# Tuning a nanobody against a phage tail assembly protein

The target is a phage tail assembly protein, or possibly one domain of it: MAITAEAPRGGLVEELGGISYTFVLRIKEIERFEDKHRGVFEFWDSFFERSSKPTSTEIKDLLALGLVGGGLKDQEADAIIEDCSPADYLRLYQIAQAVLGIAFMPDAFASEPKKKVTRKSKQGLKSVK

The starting nanobody, numbered sequentially along its chain: QVQLQESGGGLVQAGGSLRLSCAASGNISGIFYTGWYRQAPGKEREFVASIFGNGSTYYADSVKGRFTISRDNAKNTVYLQMNSLKPEDTAVYYCAVVTVRRGPIPIFEKYWGQGTQVTVSS

Co-folded model of the target and the binder:
């Protein structure tokens, strides 16, 4: 039986290129996003609007910050996101929307059975506990 | 699939009160938050107030202290109590919900009501 890392409270575990990563957005990561782009609530609301949709740069920066909040260094997070191709964009869009929603209401996603946090899953490695 | 039915709009004199209702039906178990927005003629739609599934509320500065958002879970209805109404509150008021479905990754969807007119005369 495979041991599966569970996402931390307020976080999300998702696969990119067959490798599981942990995304967490805390206040510090959110402030870094807002310093470069727009207010994070306006950004999240834009996922649901016809105009002012999230840009690819905003999506990539948010996800890199999520990886940093999940424990990776800035350079590691940037490298992972930069290795993604346009074919990954819809997946990245979906992850970004989800990780922000979870950050706003972590308890809405807590307590449900889910994979454990996998902080070292760059080649399918799993982190436990 | 969530259906929203707004009600409670109308004509009221300045200083008066109205209560708007947003009744949700359909697959309502996944409602993540409910918001009220308004759009005056010739202006962009603007945020008014929201209530999240955990009960947290947020208000635009222009309505803070005058408007109160609340929820009746038994009726699946969100209310906007509007007190001390001013002519500048005149607008079509829209209810919107964002739902979430659990899965390998959460899926969020937004649904809008059709709007209810509020007119505040001096």
């Amino acid at each position: 039986m495979a041991i599966t890392a569970e996402a931390p409270r307020g976080g999300l575990v998702e696969e990119l290129g067959g490798i599981s990563y942990t995304f967490v957005l805390r206040i510090k990561e959110i402030e870094r996003f807002e310093d470069k782009h727009r207010g994070v609530f306006e950004f999240w609301d834009s996922f649901f609007e016809r105009s002012s949709k999230p840009t690819s740069t905003e999506i990539k920066d948010l996800l890199a910050l999520g990886l940093v909040g999940g424990g990776l260094k800035d350079q590691e997070a940037d490298a992972i996101i930069e290795d993604c191709s346009p074919a990954d964009y819809l997946r990245l869009y979906q992850i970004a929307q989800a990780v922000l929603g979870i950050a706003f209401m972590p308890d809405a996603f807590a307590s449900e059975p889910k994979k454990k946090v996998t902080r070292k899953s760059k080649q399918g490695l799993k982190s436990v506990k | 699939q969530v259906q929203l039915q707004e009600s409670g709009g109308g004509l009221v004199q300045a200083g008066g009160s109205l209560r708007l209702s947003c009744a949700a039906s359909g697959n309502i178990s996944g409602i993540f938050y409910t918001g009220w927005y308004r759009q005056a003629p010739g202006k962009e739609r603007e945020f008014v107030a929201s209530i999240f599934g955990n009960g947290s509320t947020y208000y635009a500065d222009s309505v803070k202290g005058r408007f109160t958002i609340s929820r009746d879970n038994a009726k699946n209805t969100v209310y906007l109590q509007m007190n001390s109404l001013k002519p500048e509150d005149t607008a079509v008021y829209y209810c919107a919900v964002v739902t979430v479905r659990r899965g390998p990754i959460p899926i969020f969807e937004k649904y809008w009501g059709q709007g209810t007119q509020v007119t505040v005369s001096s």

None of these binders has been made or tested, so every structure and binding effect here is a computed prediction.

## 1. What does isoleucine do at position 32?

The first candidate changes F to I at position 32, in the binder's CDR1, where the phenyl ring rests against the target's W44, G101, M105 and F109. Predicted affinity decreases sharply. The candidate cannot be placed on the target with confidence, so there are no new contacts to read. A short, branched side chain probably cannot cover this hydrophobic patch as a flat ring does.

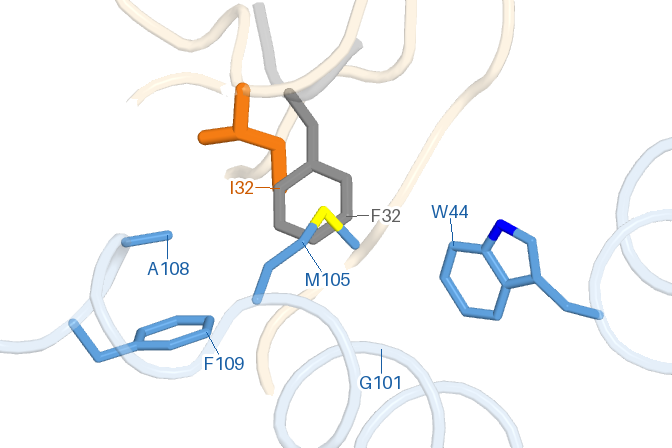
F to I at position 32 near target W44, G101, M105 and F109, with the old side chain gray, the new one orange and target residues blue. Only one of the repeated predictions is pictured each time, with dashes for its possible hydrogen bonds; the text counts only contacts that most of the models share.

## 2. How does arginine compare with lysine at position 110?

In CDR3, the binder's K110 forms salt bridges with target D45 and E49 and lies against F48. Changing K to R at position 110 is expected to help, and this becomes the running best. Arginine keeps those interactions and adds a hydrogen bond to the backbone of F48. Its broad guanidinium group likely reaches more partners at once than lysine's single amine.

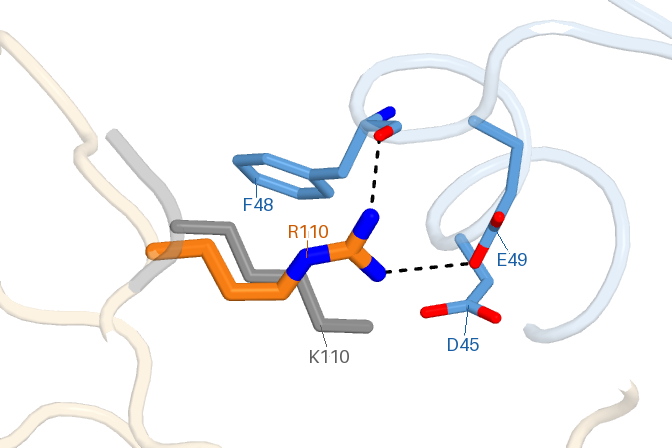
K to R at position 110, with target D45, F48 and E49.

## 3. What about tyrosine at position 110?

Next comes R to Y at position 110, replacing the arginine that engages target D45, F48 and E49. Computed binding goes down steeply, and no reliable binding arrangement emerges. Tyrosine could in principle stack with F48, but it offers the acidic residues no positive charge, and its rigid ring may fit poorly between them.

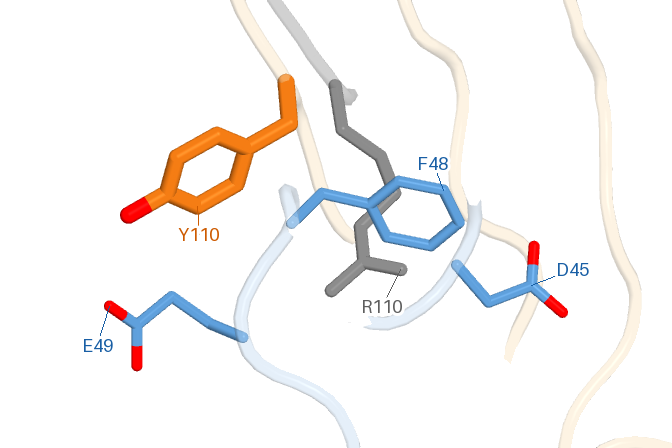
R to Y at position 110 beside target D45, F48 and E49.

## 4. How does proline behave at position 98?

The binder's V98, early in CDR3, touches target F48. With V to P at position 98, predicted affinity decreases. Proline makes no lasting contact with the target, and other contacts shuffle: binder F52, for instance, loses target M105, while binder F32 trades target G101 for F104. Proline restricts the backbone and lacks an amide hydrogen, so it may distort the base of the loop.

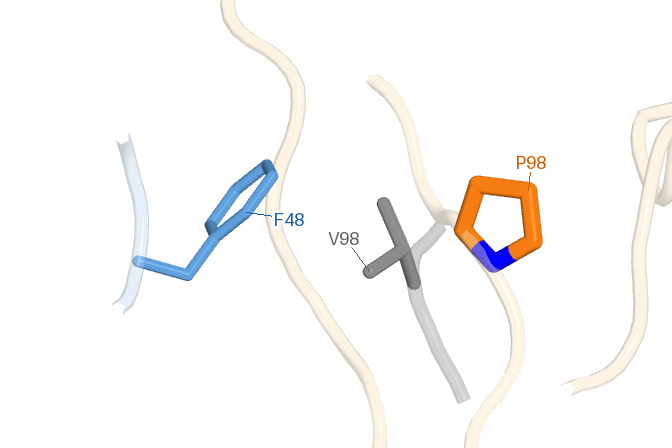
V to P at position 98, with target F48.

## 5. What happens with alanine at position 110?

The running best still has arginine here, paired with target D45 and E49 and hydrogen-bonded to F48. Changing R to A at position 110 is expected to hurt. Alanine still touches F48, but the salt bridges and hydrogen bond disappear. Those polar interactions seem to matter, and the milder loss than with tyrosine suggests that a small neutral residue is easier to accommodate than a bulky one.

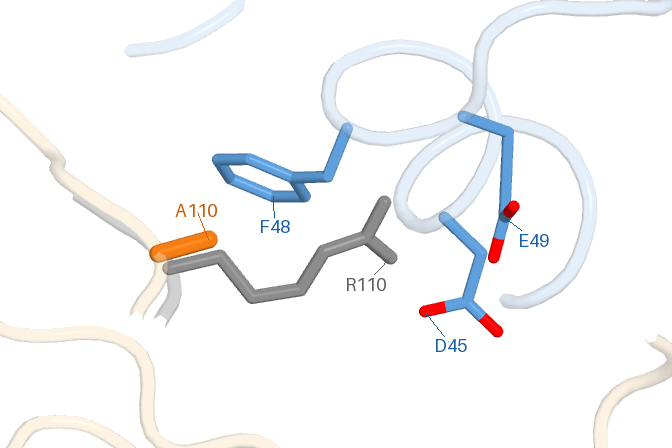
R to A at position 110 near target D45, F48 and E49.

## 6. What does isoleucine do at position 108?

This candidate changes F to I at position 108, a CDR3 residue nestled among target W44, F48, Q97 and F109. Computed binding goes down by a wide margin, and the model is unsure where the nanobody sits. The site is rich in aromatic rings, and isoleucine probably lacks the reach and flat face needed to meet them.

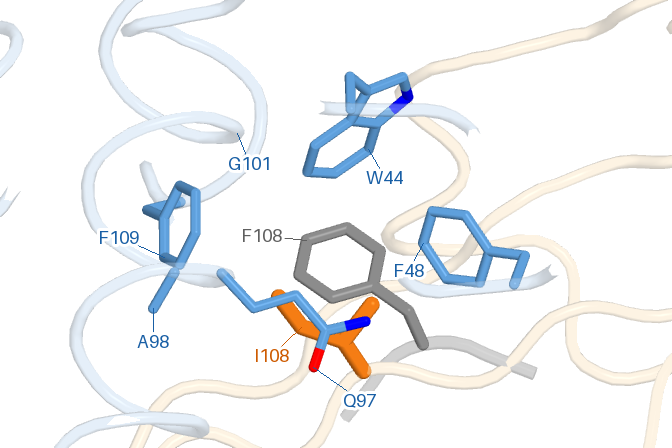
F to I at position 108 among target W44, F48, Q97 and F109.

## 7. How does glycine fare at position 54?

In CDR2, the binder's N54 leans on target M105. Changing N to G at position 54 is expected to hurt badly. The nanobody docks differently, with the glycine backbone hydrogen-bonding to target Q94. Asparagine may help hold this loop in its original place, though a single bond gained in another arrangement says little about why.

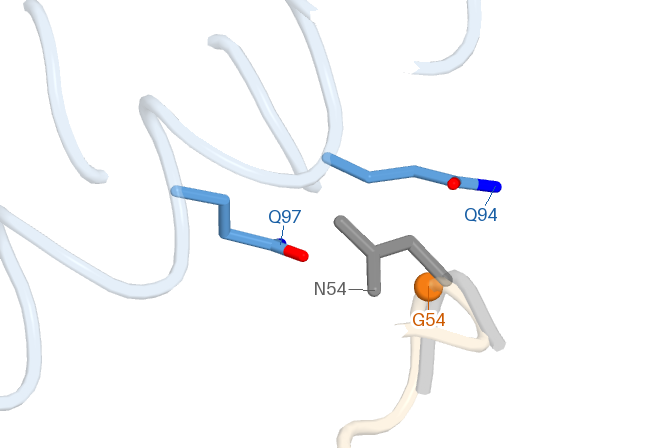
N to G at position 54, with the old binder laid onto the new pose near target Q94 and Q97.

## 8. And isoleucine at position 54?

The mutation N to I at position 54 replaces the same asparagine next to target M105. Predicted affinity decreases greatly, with no trustworthy placement of the binder. A hydrophobic partner for methionine sounds reasonable, but isoleucine cannot hydrogen-bond through its side chain. Neither can glycine, so asparagine's polar amide may be what this loop needs.

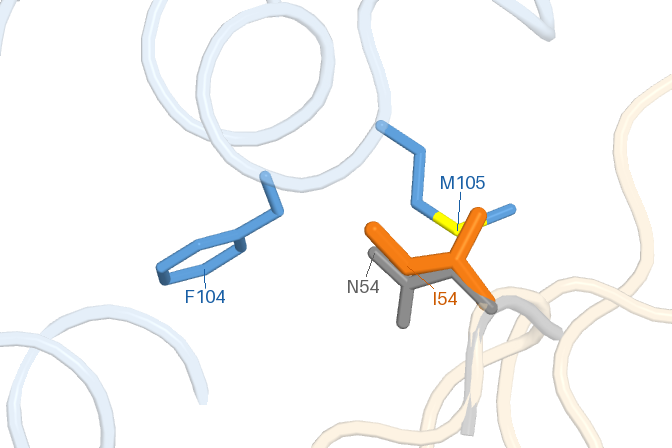
N to I at position 54, with the variant laid onto the earlier design's pose beside target F104 and M105.

## 9. How does leucine compare with proline at position 106?

The binder's P106, in CDR3, contacts target A98 and F109. After changing P to L at position 106, computed binding goes up, and the mutation joins R110 in the running best. Leucine keeps both contacts and also reaches target I102. Its binder neighbor I105 gains target L12 and E14 while leaving A98, and binder F108 loses target F109. The longer side chain likely fills this hydrophobic hollow more fully.

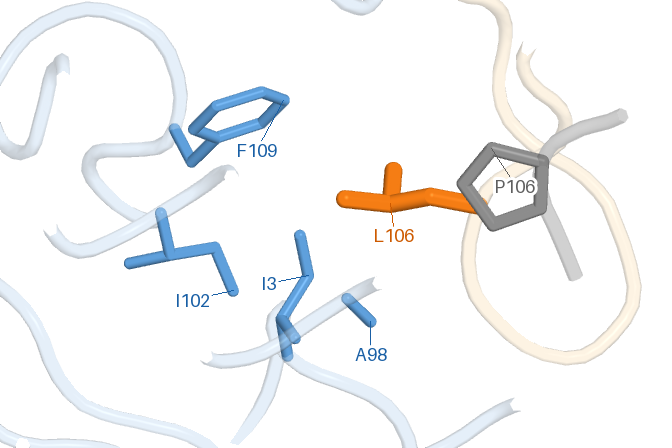
P to L at position 106, with target I3, A98, I102 and F109.

## 10. What does arginine do at position 56?

Here the mutation is S to R at position 56, a CDR2 serine with no consistent target contact. Predicted affinity increases, so R56 is carried forward alongside L106 and R110. The arginine hydrogen-bonds to the backbone of target F104, and binder I105 regains target A98. A long hydrogen-bond donor can apparently span a gap that serine cannot.

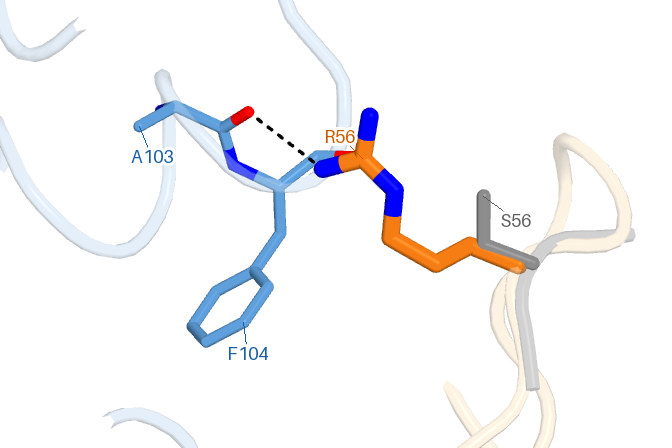
S to R at position 56 near target A103 and F104.

## 11. What about phenylalanine at position 56?

Changing R to F at position 56 replaces the residue bonded to the backbone of target F104. The swap is expected to hurt. The new ring only grazes F104, and binder Y58 loses its own contact there, although binder Y33 gains a hydrogen bond to target D45. This position seems better served by bonding to F104's backbone than by offering it another ring.

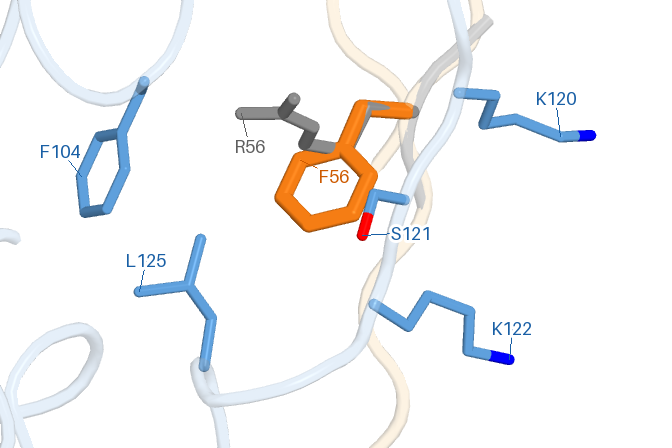
R to F at position 56, with the old binder laid onto the new pose near target F104, K120, S121, K122 and L125.

## 12. How does valine fare at position 106?

In the running best, L106 touches target I3, A98, I102 and F109. With L to V at position 106, computed binding goes down sharply. Valine retains A98 and F109 but misses I3 and I102, and binder I105 lets go of target L12 and E14. New contacts from binder Y33 and R102 do not compensate. Valine is probably too short, and its branching next to the backbone may also strain the loop.

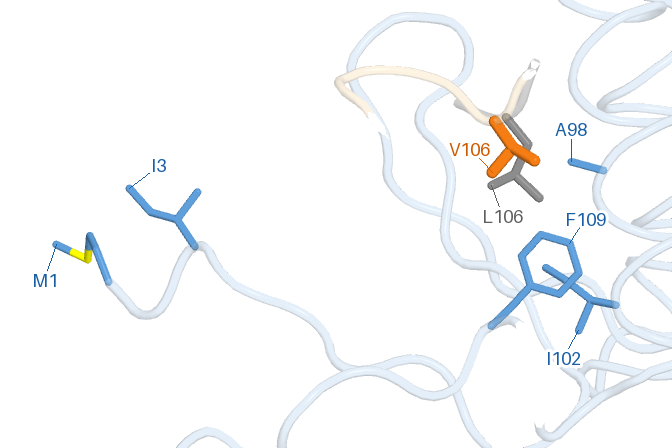
L to V at position 106, with target I3, A98, I102 and F109.

## 13. What happens with asparagine at position 102?

The binder's R102, in CDR3, just brushes target A2 and I3. Changing R to N at position 102 leaves predicted affinity about the same, and the running best keeps its arginine. Asparagine makes no persistent target contact, which suggests that the arginine's light touch contributes little.

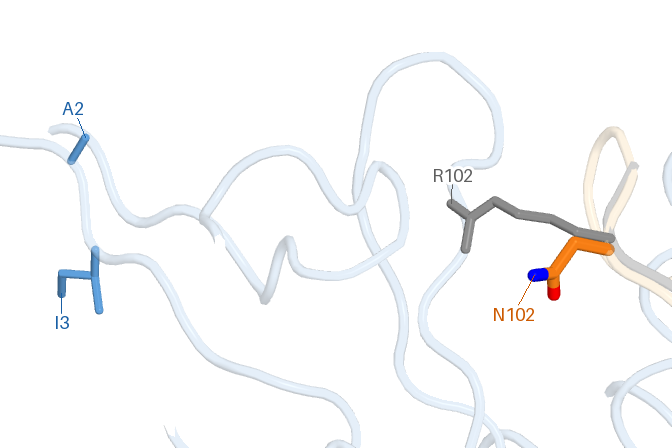
R to N at position 102 near target A2 and I3.

## 14. What does methionine do at position 106?

This candidate changes L to M at position 106, again replacing the leucine among target I3, A98, I102 and F109. Predicted affinity decreases, though less than with valine. Methionine reaches A98, I102 and F109 but not I3, and binder I105 slips off target A98. Length alone seems insufficient: leucine's branched tip may fit more snugly than a flexible, unbranched chain.

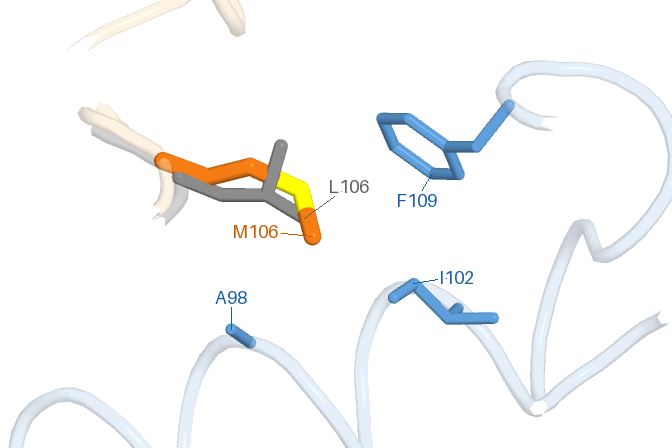
L to M at position 106, with the old binder laid onto the new pose beside target A98, I102 and F109.

## 15. How does tyrosine behave at position 109?

The binder's E109 sits in CDR3 between F108 and R110 but has no regular contact with the target. Changing E to Y at position 109 is expected to hurt. Tyrosine does not engage the target either, yet binder I105 loses target L12 and E14. Direct contacts do not explain the result, and an effect on loop shape is one possibility.

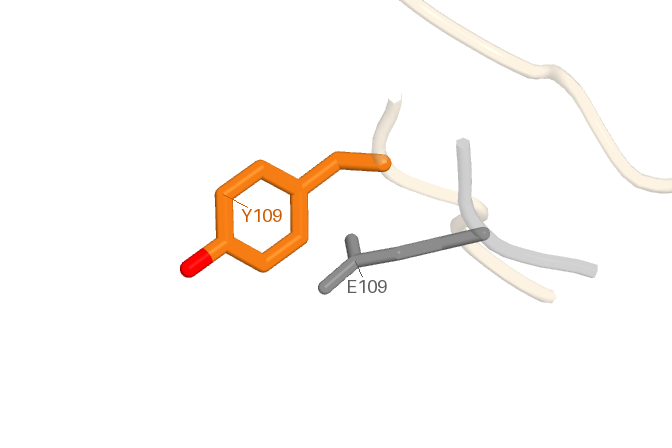
E to Y at position 109, with no target residue close enough to draw.

## 16. How does leucine compare with phenylalanine at position 52?

In CDR2, the binder's F52 lies against target F41, F104 and M105. Computed binding goes down heavily with F to L at position 52. Leucine keeps F104 and M105 but loses F41. Binder N54 also loses its hydrogen bond to the backbone of target F104, and binder Y58 loses touch with that residue. The ring likely bridges the target's phenylalanines and steadies its own neighbors.

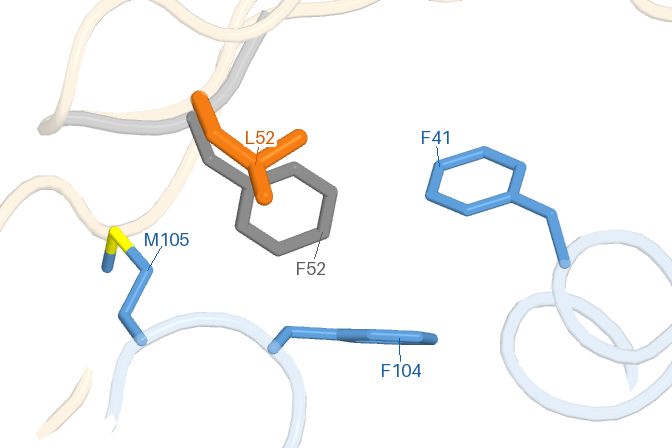
F to L at position 52, with target F41, F104 and M105.

## 17. What about histidine at position 58?

The mutation Y to H at position 58 alters a CDR2 residue that contacts target F41 and F104. Predicted affinity decreases. Histidine holds only F41, and binder Y33, F47 and S50 all lose their contact with that ring, although Y33 gains a hydrogen bond to target D45. The smaller, more polar ring probably supports this aromatic cluster less well.

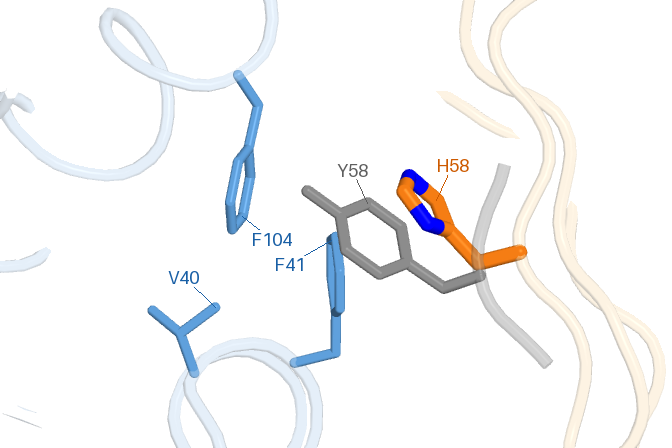
Y to H at position 58 near target V40, F41 and F104.

## 18. What does tryptophan do at position 32?

The binder's F32 still rests against target W44, G101, M105 and F109. Changing F to W at position 32 is expected to hurt a great deal. Tryptophan keeps those contacts and adds target A108, but binder Y33 loses its hydrogen bond to target W44, binder S50 loses target F41, and binder F52 loses target M105. The larger ring may push the surrounding interface apart. Together with the isoleucine result, this suggests a site closely matched to phenylalanine.

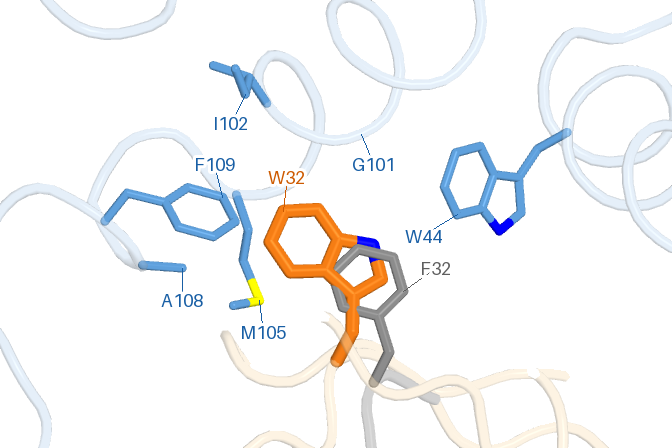
F to W at position 32 among target W44, G101, M105, A108 and F109.

## The best design

The best design overall is candidate 10, which carries S to R at position 56, P to L at position 106 and K to R at position 110. Its predicted affinity is far higher than the starting nanobody's, and its interface is modelled with confidence.

Its sequence is: QVQLQESGGGLVQAGGSLRLSCAASGNISGIFYTGWYRQAPGKEREFVASIFGNGRTYYADSVKGRFTISRDNAKNTVYLQMNSLKPEDTAVYYCAVVTVRRGPILIFERYWGQGTQVTVSS

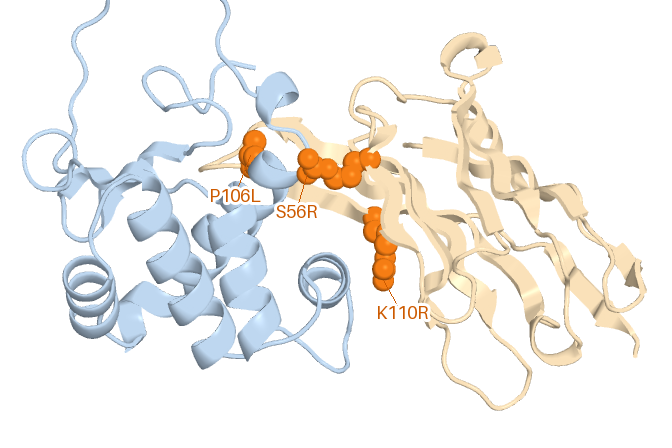
The final complex, with the target pale blue, the binder pale orange and the side chains that differ from the start as orange spheres.

## What this target wants from a binder

The predictions favor aromatic rings of the right size against the target's largely helical, hydrophobic face. Binder F32 and F108 both meet target W44, while binder F52 and Y58 cover target F41 and F104. Nearby, binder position 106 does best with leucine, which fits among target I3, A98, I102 and F109.

Polar partners complete the modelled interface. Arginine is favored at binder position 110, facing target D45 and E49, and at position 56, reaching the backbone of target F104. Asparagine at binder position 54 bonds to that same backbone and is worth keeping.

The predictions argue against aliphatic replacements for the binder's phenylalanines at 32, 52 and 108, tryptophan at 32, histidine at 58, proline at 98 and losing the positive charge at 110. Binder position 102 tolerates asparagine, but tyrosine at 109 is disfavored even though it makes no steady contact with the target.